# Fitting a minibinder to a Bacillota metal-binding protein

Let's begin with the surface our binder covers. The target, a metal-binding protein from Bacillota, presents helices, loops and a stretch of strand, with methionines, isoleucines and aromatic rings among charged side chains.

Here is the target: MEILQELEKIIEECGVFEYGVIAPKRVSFMQEVRAMCEVNSCGTYGTRWICPPGIGSIQECRERCLEYQTMLVFTGKYELEDSFDYEGMIEGIDRFKKMVRMIDKAVNPLLTTYLLLGNEGCDRCETCTYPVAPCRFPQRVNPPIESMGIMVSELAKQIGIKYINGKNTITYFGALLF

And here is our starting binder, 67 residues forming three helices: GKEEEEEELMQKLMSLPAFMKENKKLYDKMKKDGKMTREEYKKELIEFLKKLNEKEKKILKKLEKKQ

Folding the sequences together gives this model.
Amino acid sequence: MEILQELEKIIEECGVFEYGVIAPKRVSFMQEVRAMCEVNSCGTYGTRWICPPGIGSIQECRERCLEYQTMLVFTGKYELEDSFDYEGMIEGIDRFKKMVRMIDKAVNPLLTTYLLLGNEGCDRCETCTYPVAPCRFPQRVNPPIESMGIMVSELAKQIGIKYINGKNTITYFGALLF
Amino acid sequence: GKEEEEEELMQKLMSLPAFMKENKKLYDKMKKDGKMTREEYKKELIEFLKKLNEKEKKILKKLEKKQ
Repeated sequence: MEILQELEKIIEECGVFEYGVIAPKRVSFMQEVRAMCEVNSCGTYGTRWICPPGIGSIQECRERCLEYQTMLVFTGKYELEDSFDYEGMIEGIDRFKKMVRMIDKAVNPLLTTYLLLGNEGCDRCETCTYPVAPCRFPQRVNPPIESMGIMVSELAKQIGIKYINGKNTITYFGALLF
Repeated sequence: GKEEEEEELMQKLMSLPAFMKENKKLYDKMKKDGKMTREEYKKELIEFLKKLNEKEKKILKKLEKKQ
């Protein structure tokens, strides 16, 4: 309770748009959601530990999330020039990734163990070690929330935050599990 | 209108990695390669969004069955 309030204040200071709380056991994990993510993640940035199959099976992802008591879901909202503003969508991804890294740095001294999920693939290494060697930073990577098999549109409904936030906008999702 | 409905559909699905990959592919064909007009790019992207929307509906049906 007290730690949740402190974490909420931290993410507010990091600039999140909305946030909500859910117990991990109430979250649905589905292979079909992962399949939609796997094509994009693997094809765009090459194969990485945070992409399937490296991230693990749906059951392994579920079990990993269930190690935690609380899932603090948060969003970033970004303006686009129009509905087909690809560059704006990419800029939003980069801004959200930076915000997730700010959150990671801020919560690290407060939490013994946690899992911080972001919105896109890892760019921590010039060349990922997958599959030939273990990840160089296994506790520092922020897997995309959809790579865990989570349907963020349904998650938003469950916690009472908006999935769509207006004309010519895009919303990215992350989560802090602790 | 129909364009407003397509806008809402796009916004709903735009954060998905599968959408971002397809959008990059089509955007590069239009902007960098000159192989596609902007109207063709929009048309192809909307068709892809319709396919993603059908997949999402199937997922929602499975979630309802898990009750």

All structures and binding effects here are computed, and none has been tested experimentally. Each mutant carries replacements in the binder, and is built from and compared with the best design so far, the incumbent.

## Mutant 1

Together, p.Met20Gly and p.Lys42Phe are predicted to destabilize the complex severely. In the incumbent, Met20 rests against target Tyr86, Met89, Ile90 and Ile93, and Lys42 against target Phe84. Glycine plausibly sacrifices packing and helix stability, but the mutant has no reliable pose to inspect.

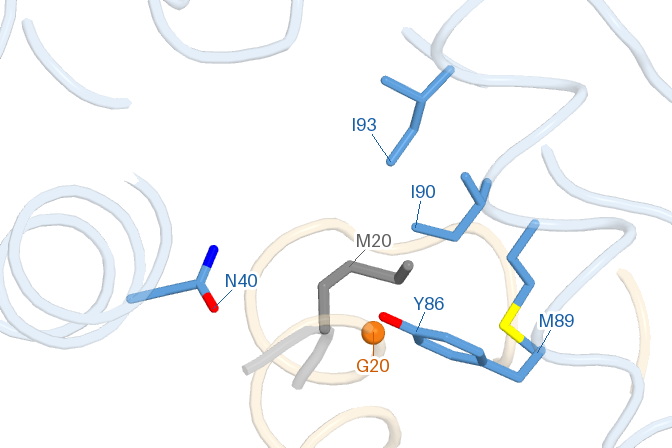
p.Met20Gly, overlaid on the incumbent's pose near target Tyr86, Met89 and Ile93, with old in gray, new in orange and target in blue. Throughout, dashed lines are the polar contacts of just the one model drawn; the text goes by what most predictions agree on, which may be fewer bonds.

## Mutant 2

With p.Gln11Asp and p.Lys66Trp, we get a large predicted destabilization. Gln11 normally touches target Ile164 and hydrogen-bonds to the Gly166 backbone, while Lys66 has no lasting partner. The mutant cannot be placed confidently, so the cause stays open.

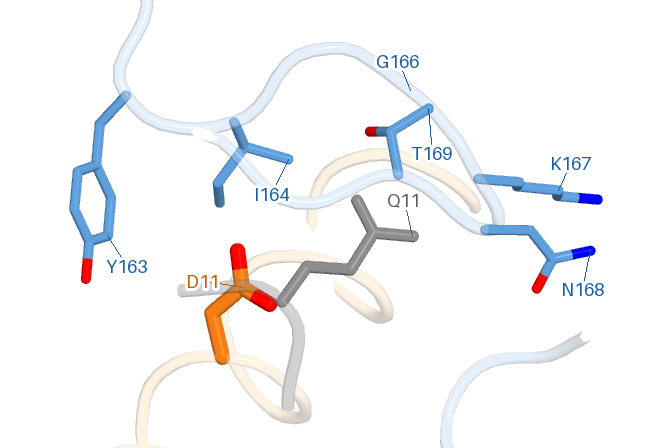
p.Gln11Asp near target Ile164 and Gly166.

## Mutant 3

Next, p.Glu7Asp, p.Tyr41Lys and p.Ile59Val are predicted to destabilize the complex. Originally, Glu7 hydrogen-bonds to target Ser83, Tyr41 meets target Phe84, and Ile59 nestles among target Met30, Val33, Met36 and Met151. Valine may underfill that patch, though the new pose is uncertain.

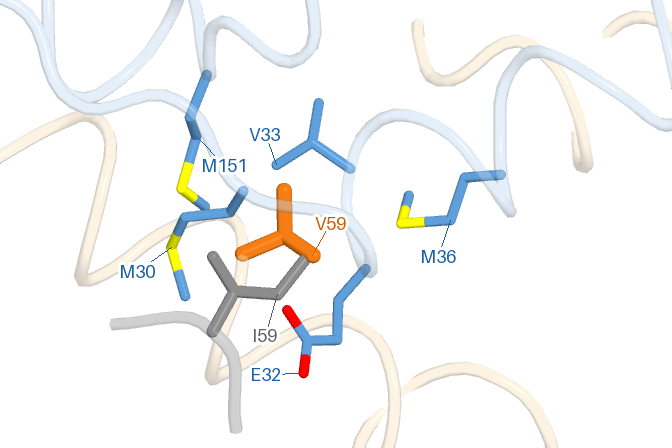
p.Ile59Val, overlaid on the incumbent's pose near target Met30, Val33 and Met36.

## Mutant 4

The pair p.Asn23Phe and p.Leu60Glu is predicted to stabilize the complex, and becomes our incumbent. Where asparagine touches only target Tyr86, phenylalanine also reaches Phe84 and Met89. Glu60 still contacts target Met151 but approaches the like-charged Glu154. We cannot separate their contributions.

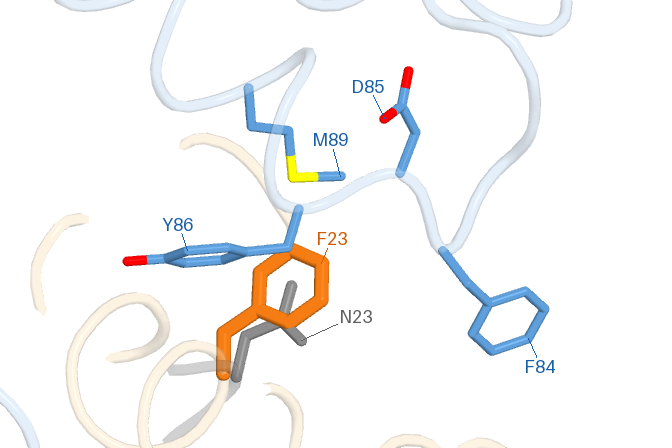
p.Asn23Phe beside target Phe84, Tyr86 and Met89.

## Mutant 5

Adding p.Met14Gln, p.Glu56Phe and p.Glu64Asn brings predicted stabilization, so all three stay. Gln14 loses target Leu80, keeps Met89 and Ile170, and gains a hydrogen bond to the Thr169 backbone. Phe56 retains target Met151, perhaps suiting that nonpolar neighbor better than glutamate does. Position 64 makes no persistent contact.

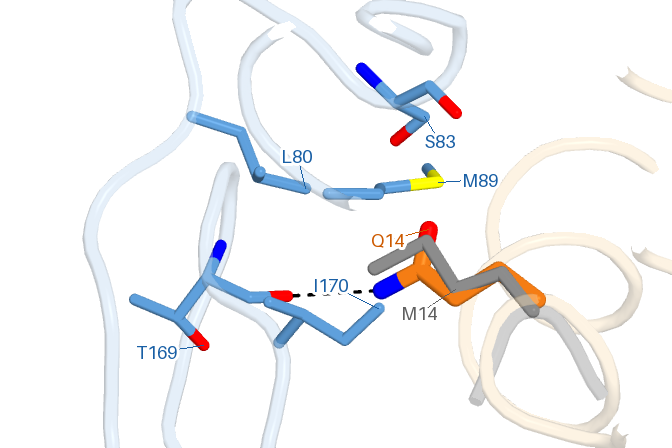
p.Met14Gln among target Met89, Thr169 and Ile170.

## Mutant 6

Now take p.Leu49Ala, p.Lys57Glu and p.Lys66Leu: they are predicted to stabilize the complex, and we carry them forward. None of these third-helix positions consistently touches the target, before or after. Binder Met20 picks up target Met89, but the contacts don't really explain the gain.

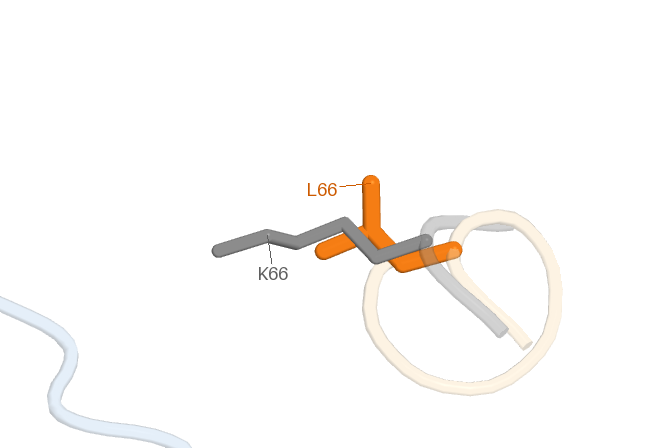
p.Lys66Leu, with no target residue near enough to draw.

## Mutant 7

Predicted stability hardly moves with p.Met20Leu and p.Tyr27Arg, so the incumbent stays. Leu20 keeps target Met89 but loses Ile93. Arg27 trades tyrosine's hydrogen bond with target Glu87 for a salt bridge. These changes may cancel, or each may matter little.

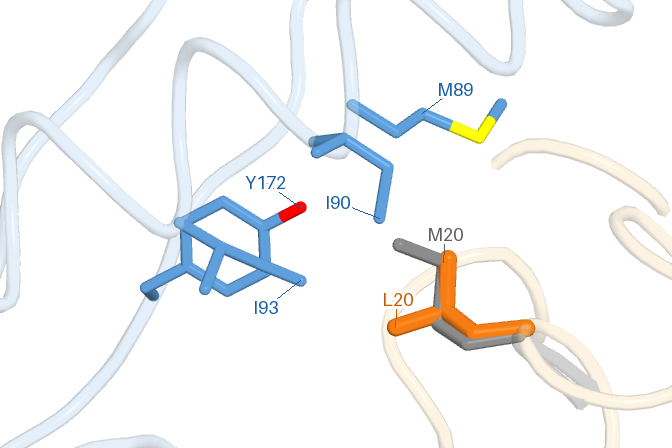
p.Met20Leu near target Met89 and Ile93.

## Mutant 8

Pairing p.Glu7Arg with p.Tyr27Arg gives a predicted tie, and neither is kept. Arg27 again bridges to target Glu87. Where Glu7 only grazes target Lys167, Arg7 lies against it, bringing positive charges together. In neither pairing does the bridge deliver a net gain.

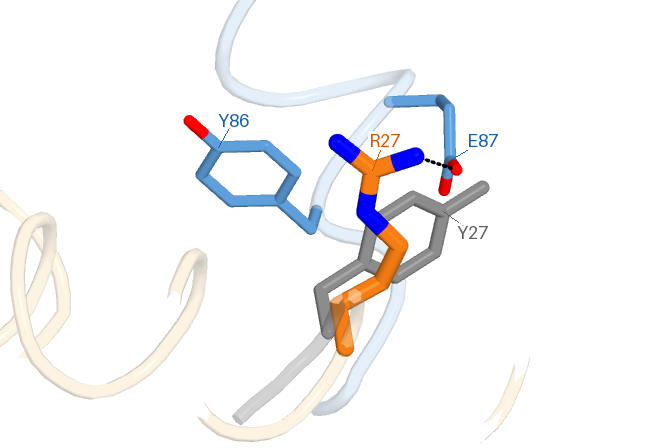
p.Tyr27Arg beside target Tyr86 and Glu87.

## Mutant 9

What about p.Gln11Asp with p.Leu16Ile? Predicted stability is about the same, and the incumbent holds. Asp11 keeps target Ile164 without the Gly166 hydrogen bond, while Ile16 firms up a marginal contact with target Met36. So aspartate, part of mutant 2, appears tolerable in this setting.

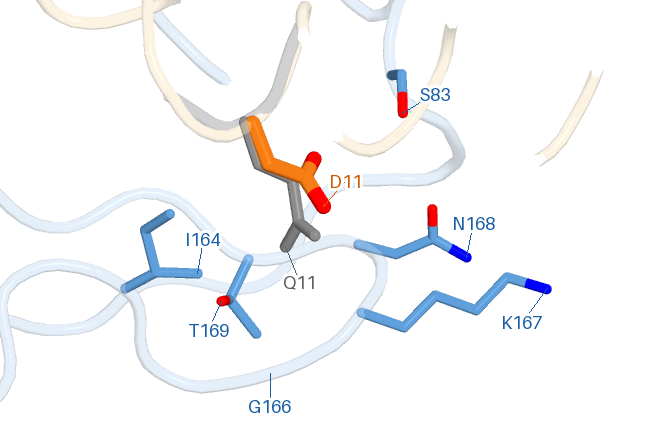
p.Gln11Asp beside target Ile164, Gly166 and Lys167.

## Mutant 10

The replacements p.Gln11Ile and p.Lys24Leu are predicted to be roughly neutral, and we leave them behind. Ile11 likewise keeps target Ile164 and forfeits the hydrogen bond. Leu24 leans on target Tyr86 as lysine does, suggesting that either hydrocarbon chain serves.

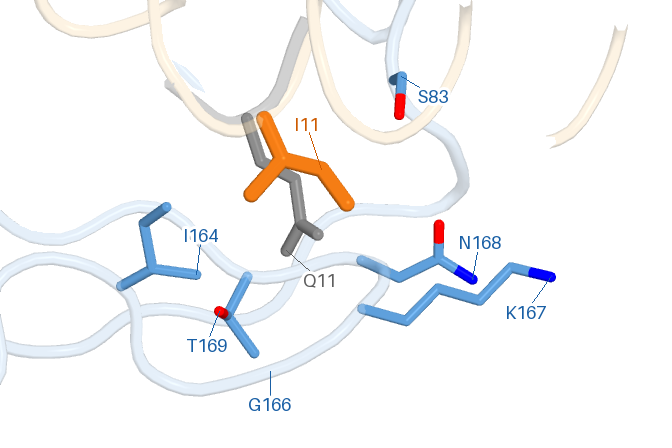
p.Gln11Ile near target Ile164 and Gly166.

## Mutant 11

Combining p.Lys12Met, p.Leu16Asp and p.Phe56Trp leaves predicted stability level and the incumbent in place. Position 12 bonds to target Tyr163 through its own backbone, which methionine preserves. Asp16, like leucine, only brushes target Met36. Trp56 adds target Val33, but binder Gln14 loses its hydrogen bond, possibly offsetting that.

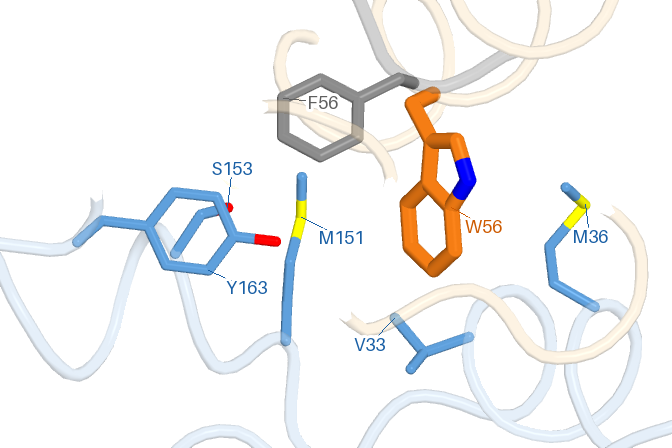
p.Phe56Trp among target Val33, Met36 and Met151.

## Mutant 12

Two arginines, p.Lys12Arg and p.Ile59Arg, are predicted to destabilize the complex greatly. Arg12 preserves the backbone bond to target Tyr163. Arg59, however, keeps only target Met36, losing Met30, Glu32, Val33 and Met151. A charge in this largely nonpolar patch is the likelier culprit, although we never see it alone.

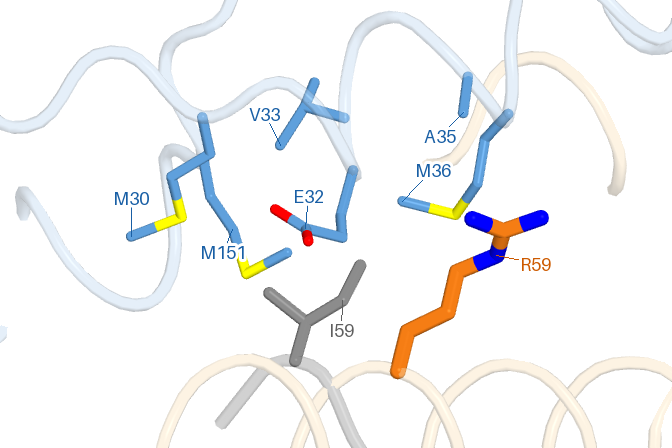
p.Ile59Arg near target Met30, Val33, Met36 and Met151.

## Mutant 13

For p.Met20Ile, p.Glu60Val and p.Leu63Asp, the prediction is little change, so none is adopted. Ile20 holds target Ile93 but drops Met89. Val60 meets target Glu154, whereas glutamate just skims Met151. Asp63 gives up target Met151 and hydrogen-bonds to Ser28, perhaps at the price of repulsion from Glu154.

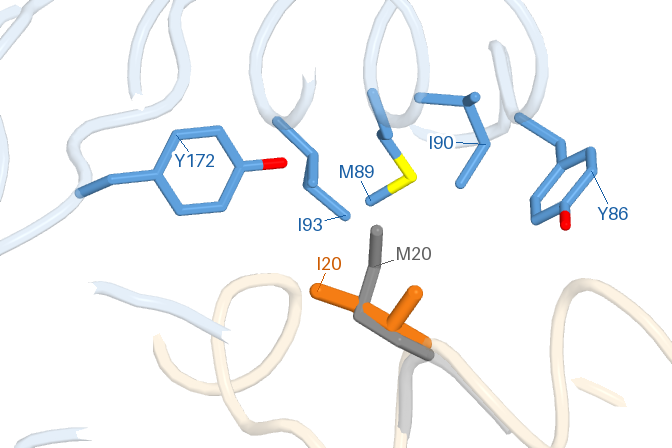
p.Met20Ile beside target Met89 and Ile93.

## Mutant 14

Here p.Gln11Val and p.Glu60His are predicted neither to stabilize nor to destabilize the complex appreciably. Val11 retains target Ile164 but loses the Gly166 bond. His60 goes beyond glutamate's glancing contact, touching target Met151 and Glu154 and hydrogen-bonding to Ser153. Even so, the incumbent stands.

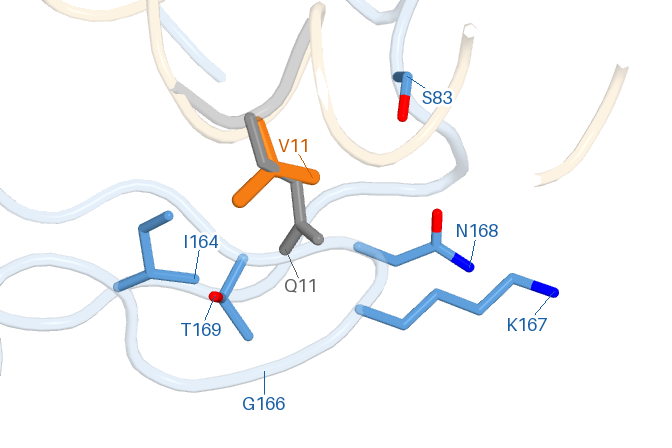
p.Gln11Val near target Ile164 and Gly166.

## Mutant 15

With p.Lys12Leu, p.Ser15Asn and p.Leu45Phe, the complex is predicted to be destabilized. Positions 12 and 45 keep their partners, target Tyr163 and Phe84. In the binder's loop, Asn15 abandons target Ile170 and Tyr172 for Val152, Tyr163 and the Thr171 backbone, while neighboring Gln14 loses its hydrogen bond. Asparagine may be too bulky here.

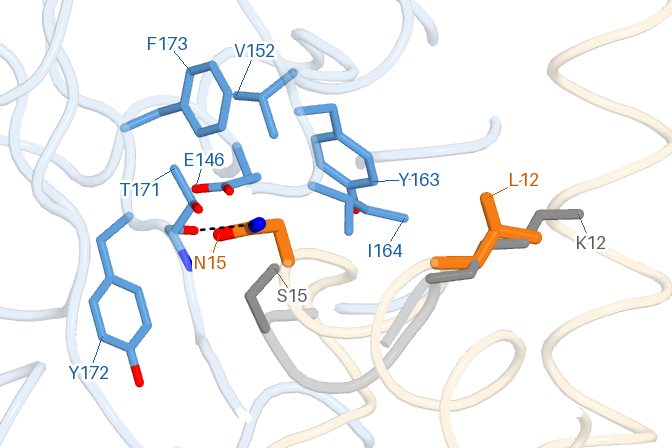
p.Ser15Asn and p.Lys12Leu near target Tyr163, Thr171 and Tyr172.

## Mutant 16

Introducing p.Gln14Lys and the reversal p.Phe23Asn is predicted to stabilize the complex, and both are kept. Lys14 regains target Leu80 while retaining Met89, Ile170 and the Thr169 backbone bond. Asn23 falls back to target Tyr86 alone. Lysine plausibly combines methionine's reach with a polar tip, though the reversal may contribute too.

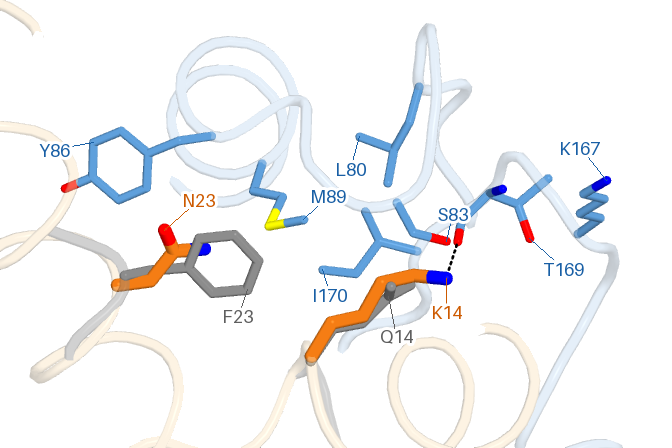
p.Gln14Lys and p.Phe23Asn among target Leu80, Tyr86, Met89 and Thr169.

## What this target wants

Mutant 16 is our best design, with a complex predicted to be far more stable than the starting one. It carries p.Met14Lys, p.Leu49Ala, p.Glu56Phe, p.Lys57Glu, p.Leu60Glu, p.Glu64Asn and p.Lys66Leu.

Here is its sequence: GKEEEEEELMQKLKSLPAFMKENKKLYDKMKKDGKMTREEYKKELIEFAKKLNEKFEKIEKKLNKLQ

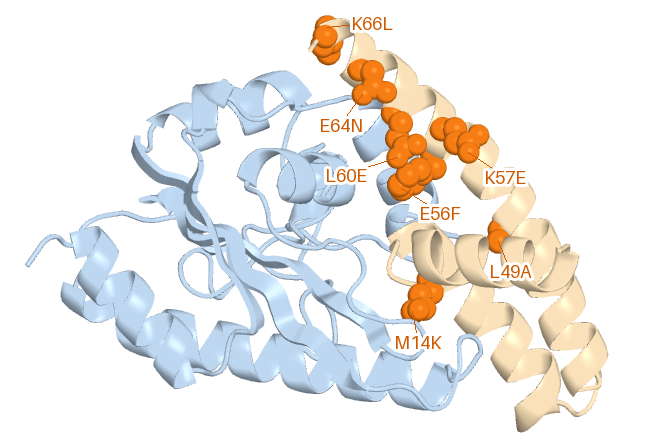
The final complex, with target pale blue, binder pale orange and side chains that differ from the start as orange spheres.

Because replacements always come in groups, our lessons are inferences. The predictions favor nonpolar cover for the target's methionine-rich patch, with isoleucine at binder position 59 and an aromatic ring at 56. Along the target's strand, they favor a long hydrogen-bond donor at binder position 14 and a small serine at 15.

At binder position 20, they favor a sizable hydrophobic side chain facing target Met89 and Ile93. Binder Met10, Tyr41, Lys42, Leu45 and Ile46 surround target Phe84, and either tyrosine or arginine at binder position 27 can partner target Glu87. Binder positions 11 and 60 look permissive, and extra contacts alone guarantee nothing.

Finally, the predictions lean against glycine at 20, a larger residue at 15, and shrinking or charging the side chain at 59.